Designing a nanobody against an insect thioredoxin domain

A thioredoxin-like active site poses an awkward chemical problem. It offers no deep pocket, only a shallow surface of nonpolar side chains, exposed backbone and scattered charges, and a binder must displace water there while satisfying the polar groups it buries. Our target is a thioredoxin domain-containing protein from Neoptera, and our binder is a nanobody. All structures and binding effects here are computed rather than measured.

Target sequence: MLKTSKIFGLRGIFSKSVSSTSASAKSFVIKDHYEFDKKVVNSDVPVIVNFHAEWCDPCKILTPLMETLLSDTKDVNLAVIDVDNNYDLVETFEVKAVPAVLAFRNGVVIDKFIGLIDNKVIEELINKLKVKQV

Starting nanobody: QVQLQESGGGLVQAGGSLRLSCAASRSDISDYDMNWYRQPPGMQRELVATIYGGGITEYADSVKGRFTISRDRARNTVYLQMNSLKPEDTGVYYCNAKRWRGGPSGTEDYWGQGTQVTVSS

Predicted complex (target, then binder):
């Protein structure tokens, strides 16, 4: 039994263009390296990449936290990668454990975190990525 | 392939304090979620405290406010500071390193041999 029930459930998420199931217009599930190249490497905006798995208990804390923190930020996208379906990406980026967070800007890794991080670290990362760079 | 060695257990009177140490070798503890478990006499092992790879800590309700988990990256060591000890805290305390990996490696789970803590009334 997980002790993190306080985070789960009933957060109001403002998305005024929500139709039926997908409320997070800035969140992408990456299915393979082709989608990764298109949606992360070749992205016009910075991308935070969340490596996770269904069997990973701390991932169940981090993934909804990231969705919440990024929900109203149009300048940074979120890519979600299931490590069970993307072994080549796991190896390429040396994702030694999940959860893992990588930050991409202009196709380059800016930051990498292994293990559960809190909202303060994520907020700092978002702000770092939003700062205009030439 | 992480090796863990606990120390610091012993006999202490109720209300007393102990500090357990878990020295790790062969891997950096920052790559792991580090846990303390305990096994009371005749009972199943239970989670006491966690320090996640990113530094977040969590505690069982029964020890919250009395126990503190911490780590020293330079010494590759995890600590459990146990204050206001009660007879109910008696048991064997185990250090555990857990890493959640995808692919062929799966999930890694390593245990120390344990250190006895006995709290007398």
């Amino acid at each position: 039994m997980l002790k993190t029930s306080k985070i789960f459930g009933l957060r109001g998420i403002f998305s005024k263009s929500v139709s039926s199931t997908s409320a997070s217009a800035k969140s992408f599930v990456i299915k393979d390296h082709y989608e990764f190249d298109k949606k992360v490497v070749n992205s016009d905006v910075p991308v935070i990449v969340n490596f996770h798995a269904e069997w990973c208990d701390p991932c169940k804390i981090l993934t909804p936290l990231m969705e919440t923190l990024l929900s109203d930020t149009k300048d940074v996208n979120l890519a979600v990668i299931d490590v069970d379906n993307n072994y080549d990406l796991v190896e390429t980026f040396e994702v030694k454990a999940v959860p893992a967070v990588l930050a991409f800007r202009n196709g380059v890794v800016i930051d990498k975190f292994i293990g559960l991080i809190d909202n303060k670290v994520i907020e700092e990362l978002i702000n770092k990525l939003k700062v205009k760079q030439v | 392939q992480v090796q863990l060695q606990e120390s610091g257990g012993g006999l202490v009177q109720a209300g007393g304090s102990l500090r357990l140490s878990c020295a790790a070798s062969r891997s950096d503890i920052s790559d792991y979620d580090m846990n303390w478990y305990r096994q009371p006499p005749g009972m199943q092992r239970e989670l006491v405290a966690t320090i996640y790879g990113g530094g977040i800590t969590e505690y069982a309700d029964s020890v919250k406010g009395r126990f503190t988990i911490s780590r020293d990256r330079a010494r590759n060591t995890v600590y459990l500071q146990m204050n206001s000890l009660k007879p109910e805290d008696t048991g064997v305390y185990y250090c555990n390193a857990k890493r959640w990996r995808g692919g062929p490696s799966g999930t890694e789970d390593y245990w120390g041999q344990g250190t006895q803590v006995t709290v007398s009334s």

Numbering runs sequentially along each chain, without an antibody scheme. Swaps are always in the nanobody, whose binding loops are CDR1, CDR2 and CDR3.

We begin with W100Y in CDR3. The old tryptophan has no contacts we can trust, because the starting design cannot be placed reliably. The variant is predicted to engage the target more strongly than the start, and becomes the best design so far. Y100 rests against target W55 and makes a backbone-to-backbone hydrogen bond with target V98. The smaller ring probably lets the two backbones meet.

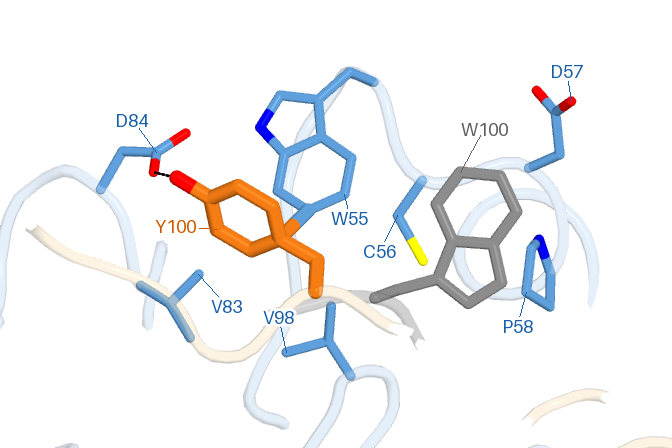
W100Y near target W55, P58 and V98, with the old side chain gray, the new one orange and target residues blue. The close-ups each come from a single predicted structure, whose polar contacts are dashed; only those that persist from model to model count as bonds in the text.

G54H replaces a CDR2 glycine that grazes target I114, G115 and L116. Seemingly, predicted affinity is lower than for the best design so far, so glycine stays. The variant has no dependable placement, and contacts cannot tell us why.

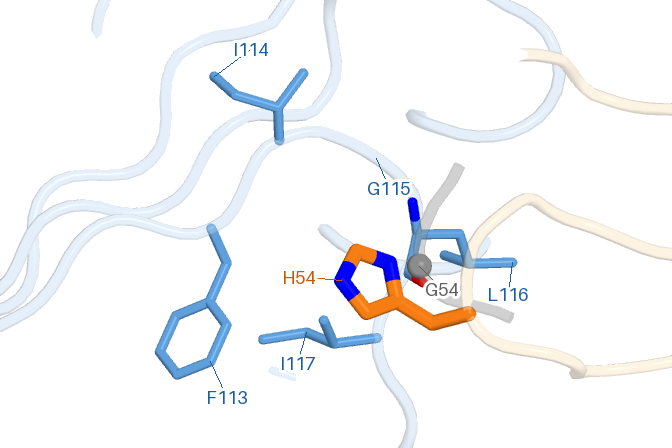
G54H beside target I114, G115 and L116.

D31N changes a CDR1 aspartate lying against target K96. The predicted effect on binding is strongly detrimental, and the swap is dropped. The complex becomes uncertain. Asparagine keeps the shape but loses the negative charge, so attraction to the lysine may help position this design.

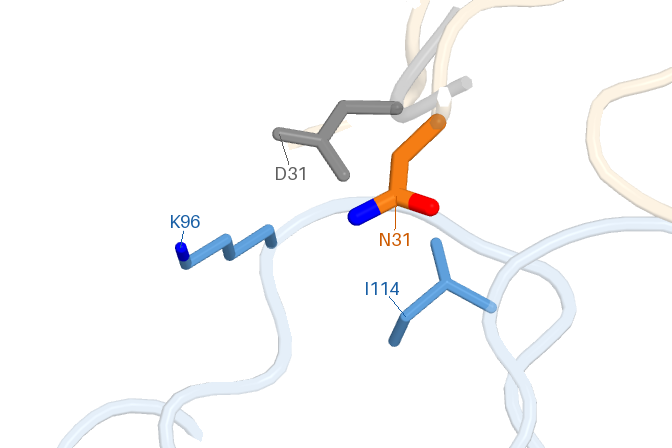
D31N, overlaid on the earlier design's pose, near target K96 and I114.

G102P alters a CDR3 glycine that brushes target V83 and Y87. The computed verdict is beneficial, and we keep the proline. It nestles against target V83, V90 and A97, although nanobody R101 loses its packing on target K96. Proline likely both covers this nonpolar patch and stiffens the loop.

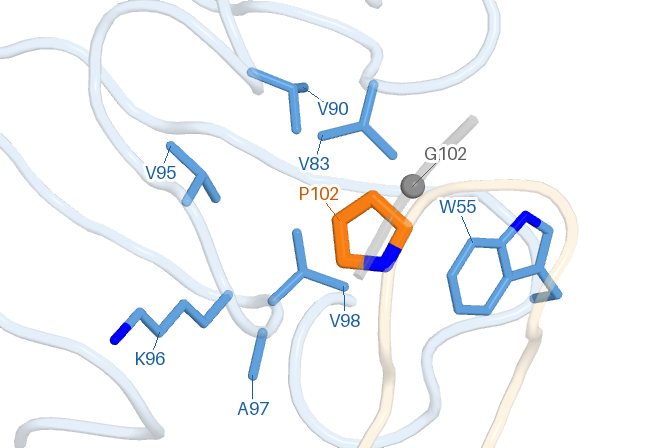
G102P among target V83, V90 and A97.

P102I puts isoleucine on that same patch of target V83, V90 and A97. When we examine predicted binding, the result is a loss, so proline remains. Yet isoleucine also reaches target V95, K96 and V98, and forms a backbone hydrogen bond with K96. Extra contact is no guarantee of improvement; proline's restraint on the loop may matter more.

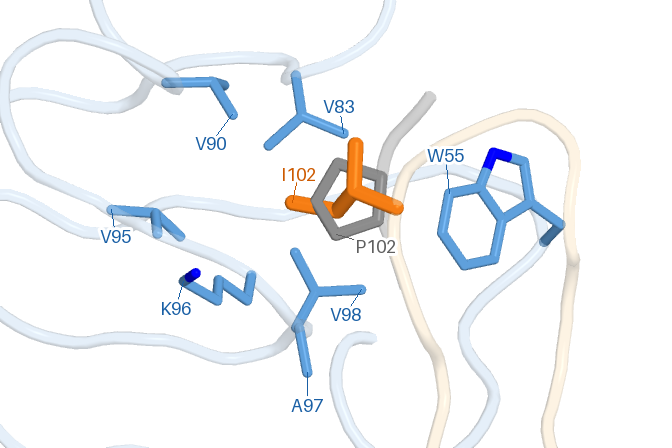
P102I with target V83, V90, K96 and A97.

Y100I replaces the tyrosine, which now covers target W55, C56, P58 and V98 and retains its backbone bond. This variant is predicted to engage the target far less strongly than the best design so far, and is discarded. No reliable arrangement emerges. A branched aliphatic group is presumably a poor substitute for a flat ring here.

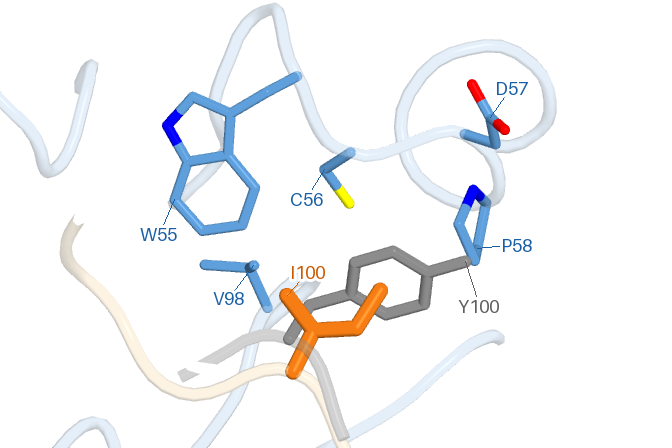
Y100I near target W55, C56, P58 and V98.

Next, D33T, Y52R and P102A come together. In CDR1, D33 skims target P58; in CDR2, Y52 lies against target P58 and L116; and P102 occupies its nonpolar patch. Predicted affinity appears much lower, and none is retained. The binder loses its defined position, but we cannot assign that to any single swap.

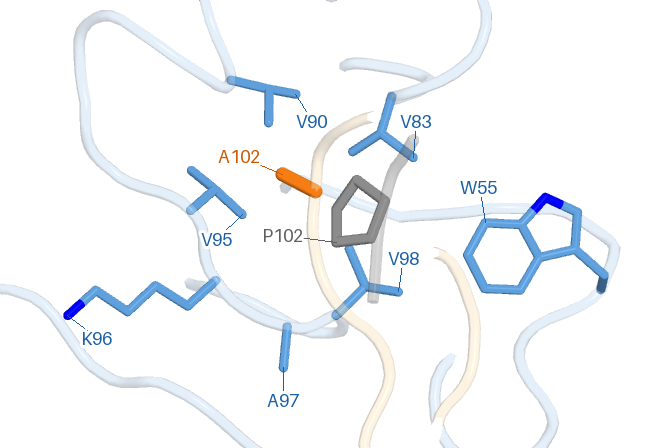
P102A, overlaid on the earlier design's pose, near target V83, V90 and A97.

Y52I alone changes the ring that touches target P58 and L116. Its modelled effect is severely detrimental, so tyrosine stays. Again there is no trustworthy complex. Being nonpolar is apparently insufficient, perhaps because spanning these residues takes tyrosine's reach and flat face.

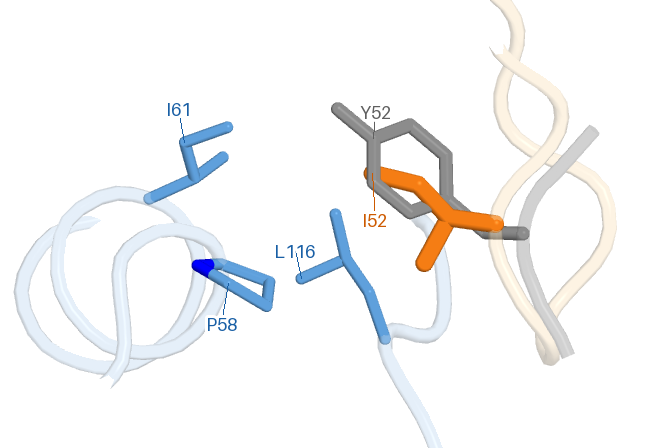
Y52I near target P58, I61 and L116.

Y100N puts a small amide in place of the ring over target W55, C56, P58 and V98. The computed verdict is detrimental, and tyrosine is retained. Asparagine preserves contact with W55 and V98, including the backbone bond, and nanobody G54 gains a backbone bond to target L116. However, C56 and P58 lose their packing partner at this position, which plausibly explains the cost.

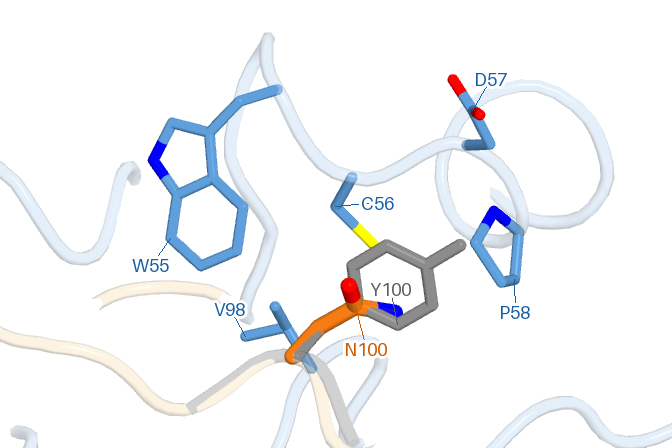
Y100N beside target W55, C56, P58 and V98.

G53Y enlarges a CDR2 glycine that lightly touches target I114. In predicted binding, the result is a loss relative to the best design so far, and the swap is set aside. The tyrosine does lie against target I114 and G115, so the contacts leave this unexplained.

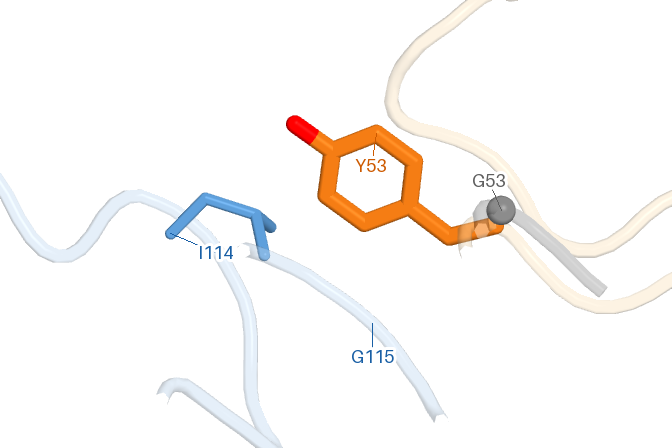
G53Y beside target I114 and G115.

Y100V tries valine where tyrosine covers target W55, C56, P58 and V98. The variant is predicted to bind far less strongly, and Y100 stays. Like isoleucine, valine yields no credible placement. Both branch right beside the backbone, which may disturb the pairing with target V98 that asparagine preserves.

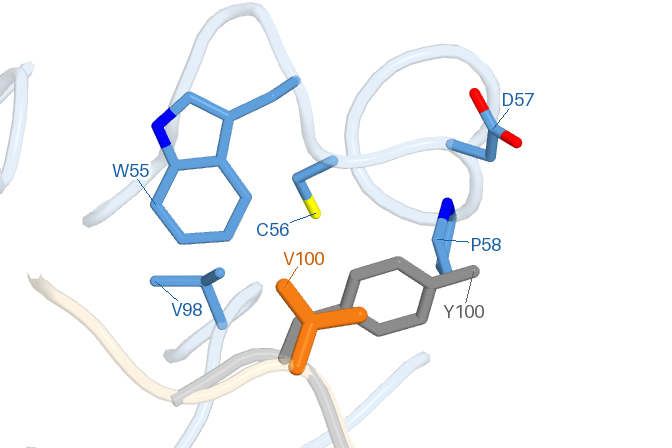
Y100V near target W55, P58 and V98.

G54H returns, now in a design carrying P102, with the glycine still grazing target I114, G115 and L116. Predicted affinity seems higher, and this becomes the best design so far. Histidine hydrogen-bonds to the backbone of target I114 and presses against G115 and I117. Only P102 distinguishes this from the earlier attempt, so a steadier CDR3 may be what lets histidine settle. A swap's value depends on its background.

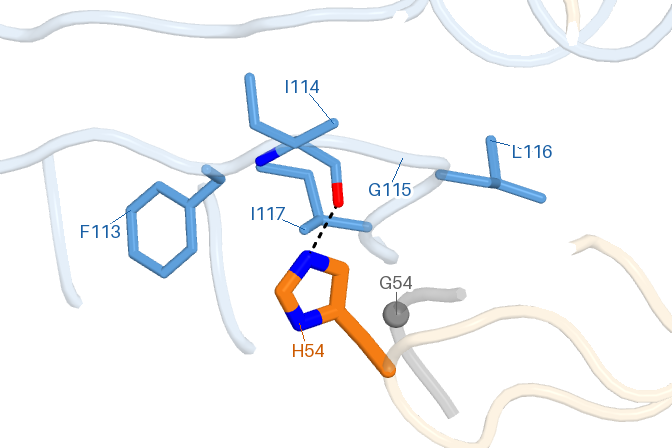
G54H with target I114, G115 and I117.

G53V in CDR2 is combined with R101V and G103I in CDR3. Beforehand, G53 has no consistent contact, R101 brushes target W55, K96 and A97, and G103 skims target Y87. The predicted effect is favorable, and all three are carried forward. The binder shifts, and I103 lies against target Y87, V90 and E91. Contact stays faint for V53, at target I114 and G115, and for V101, at target W55 and K96. Nanobody P102 now meets target K96, and nanobody S105 hydrogen-bonds to target W55 and D84. Covering the helix with isoleucine is a plausible benefit, but no variant isolates it.

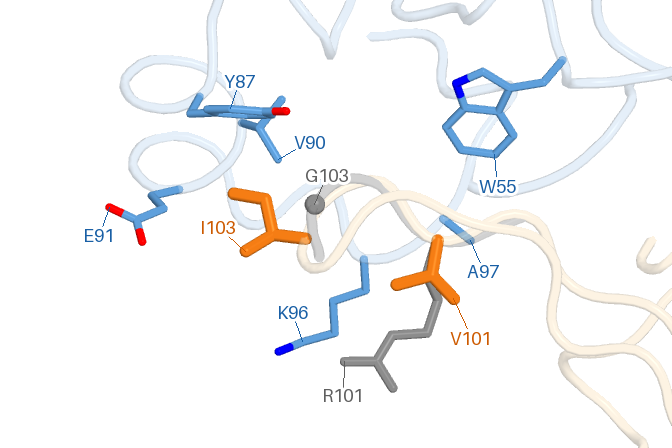
G103I and R101V near target W55, Y87, V90, E91 and K96.

G106N changes a CDR3 glycine in glancing contact with target W55. The computed verdict is inconsequential, and glycine stays. Asparagine is just as peripheral, while nanobody S105 trades its hydrogen bond to W55 for simple packing. This position probably contributes little.

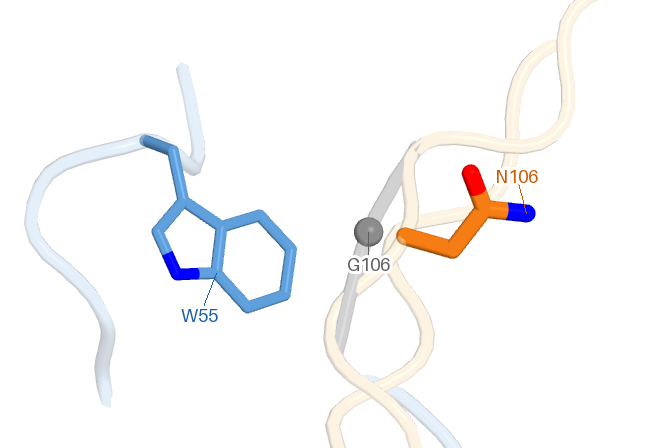
G106N beside target W55.

S105G removes the CDR3 hydroxyl that bonds to target W55 and D84. Predicted binding is about level with the best design so far, which keeps its serine. Glycine merely brushes W55. Exposed hydrogen bonds often gain little over bonds to water, and that may apply here.

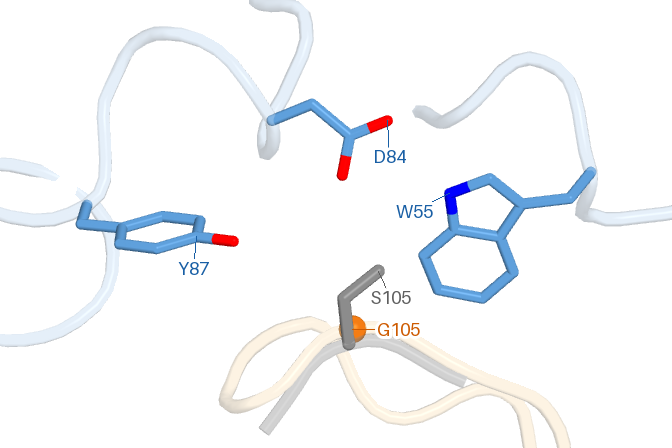
S105G near target W55 and D84.

Y52R, I56L and Y100F are made together. Y52 touches target P58 and L116, I56 in CDR2 touches target L116, I117 and D118, and Y100 holds its patch around target W55. The variant is predicted to engage far less strongly, and is not kept. F100 reproduces tyrosine's contacts, whereas R52 loses P58 and L56 loses I117. Nearby, nanobody V53 settles on target I114, H54 exchanges target G115 for F113, and S105 packs against target W55 instead of bonding to it. Suspicion falls on CDR2, given the Y52I result, but these swaps are not separated.

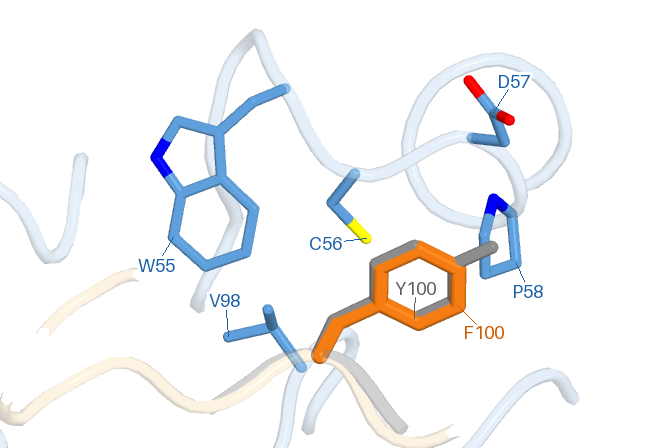
Y100F with target W55, C56, P58 and V98.

S105K replaces the serine bonded to target W55 and D84. Predicted affinity is seemingly about the same, so serine remains. Lysine touches both and forms a salt bridge with D84, while nanobody Y100 loses packing on target V98 and P102 on target K96. These changes may cancel, although the glycine result suggests a simply tolerant position.

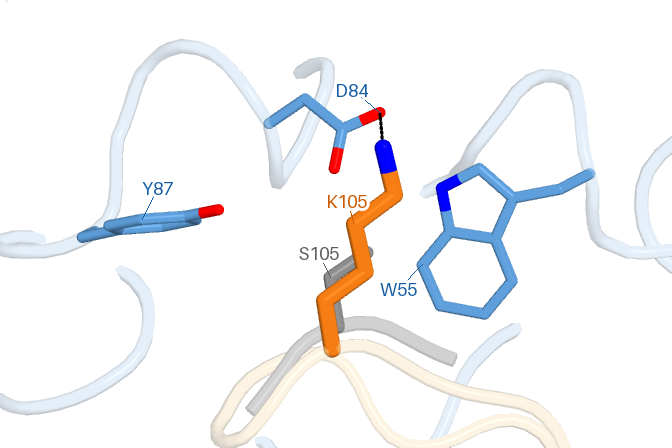
S105K near target W55 and D84.

The best design overall carries G53V, G54H, W100Y, R101V, G102P and G103I. It has a confidently modelled interface and is predicted to bind far better than the start.

Final nanobody: QVQLQESGGGLVQAGGSLRLSCAASRSDISDYDMNWYRQPPGMQRELVATIYVHGITEYADSVKGRFTISRDRARNTVYLQMNSLKPEDTGVYYCNAKRYVPIPSGTEDYWGQGTQVTVSS

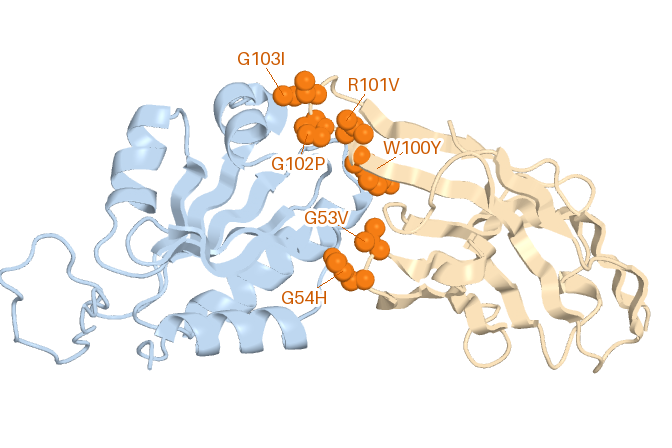
The whole final complex, with the target pale blue, the nanobody pale orange and side chains that differ from the start as orange spheres.

What does this target want? The predictions favor tyrosine at nanobody position 100, covering target W55, C56 and P58 while its backbone pairs with V98. They favor proline at 102 against target V83, V90 and A97. The preferred design also sets I103 on the helix at target Y87, V90 and E91, and R99 on target A97, though neither is tested alone. In CDR2, the predictions favor tyrosine at 52 across target P58 and L116 and, once P102 is present, histidine at 54 bonding to the backbone of target I114. Nanobody I56 extends the contact to target D118.

The predictions argue against tryptophan, asparagine or branched aliphatic side chains at 100, isoleucine at 52 or 102, tyrosine at 53, and neutralizing D31, at least in the backgrounds tried. Positions 105 and 106 appear tolerant. Overall, they favor well-fitted rings, satisfied backbone groups and a restrained CDR3 over simply adding contacts.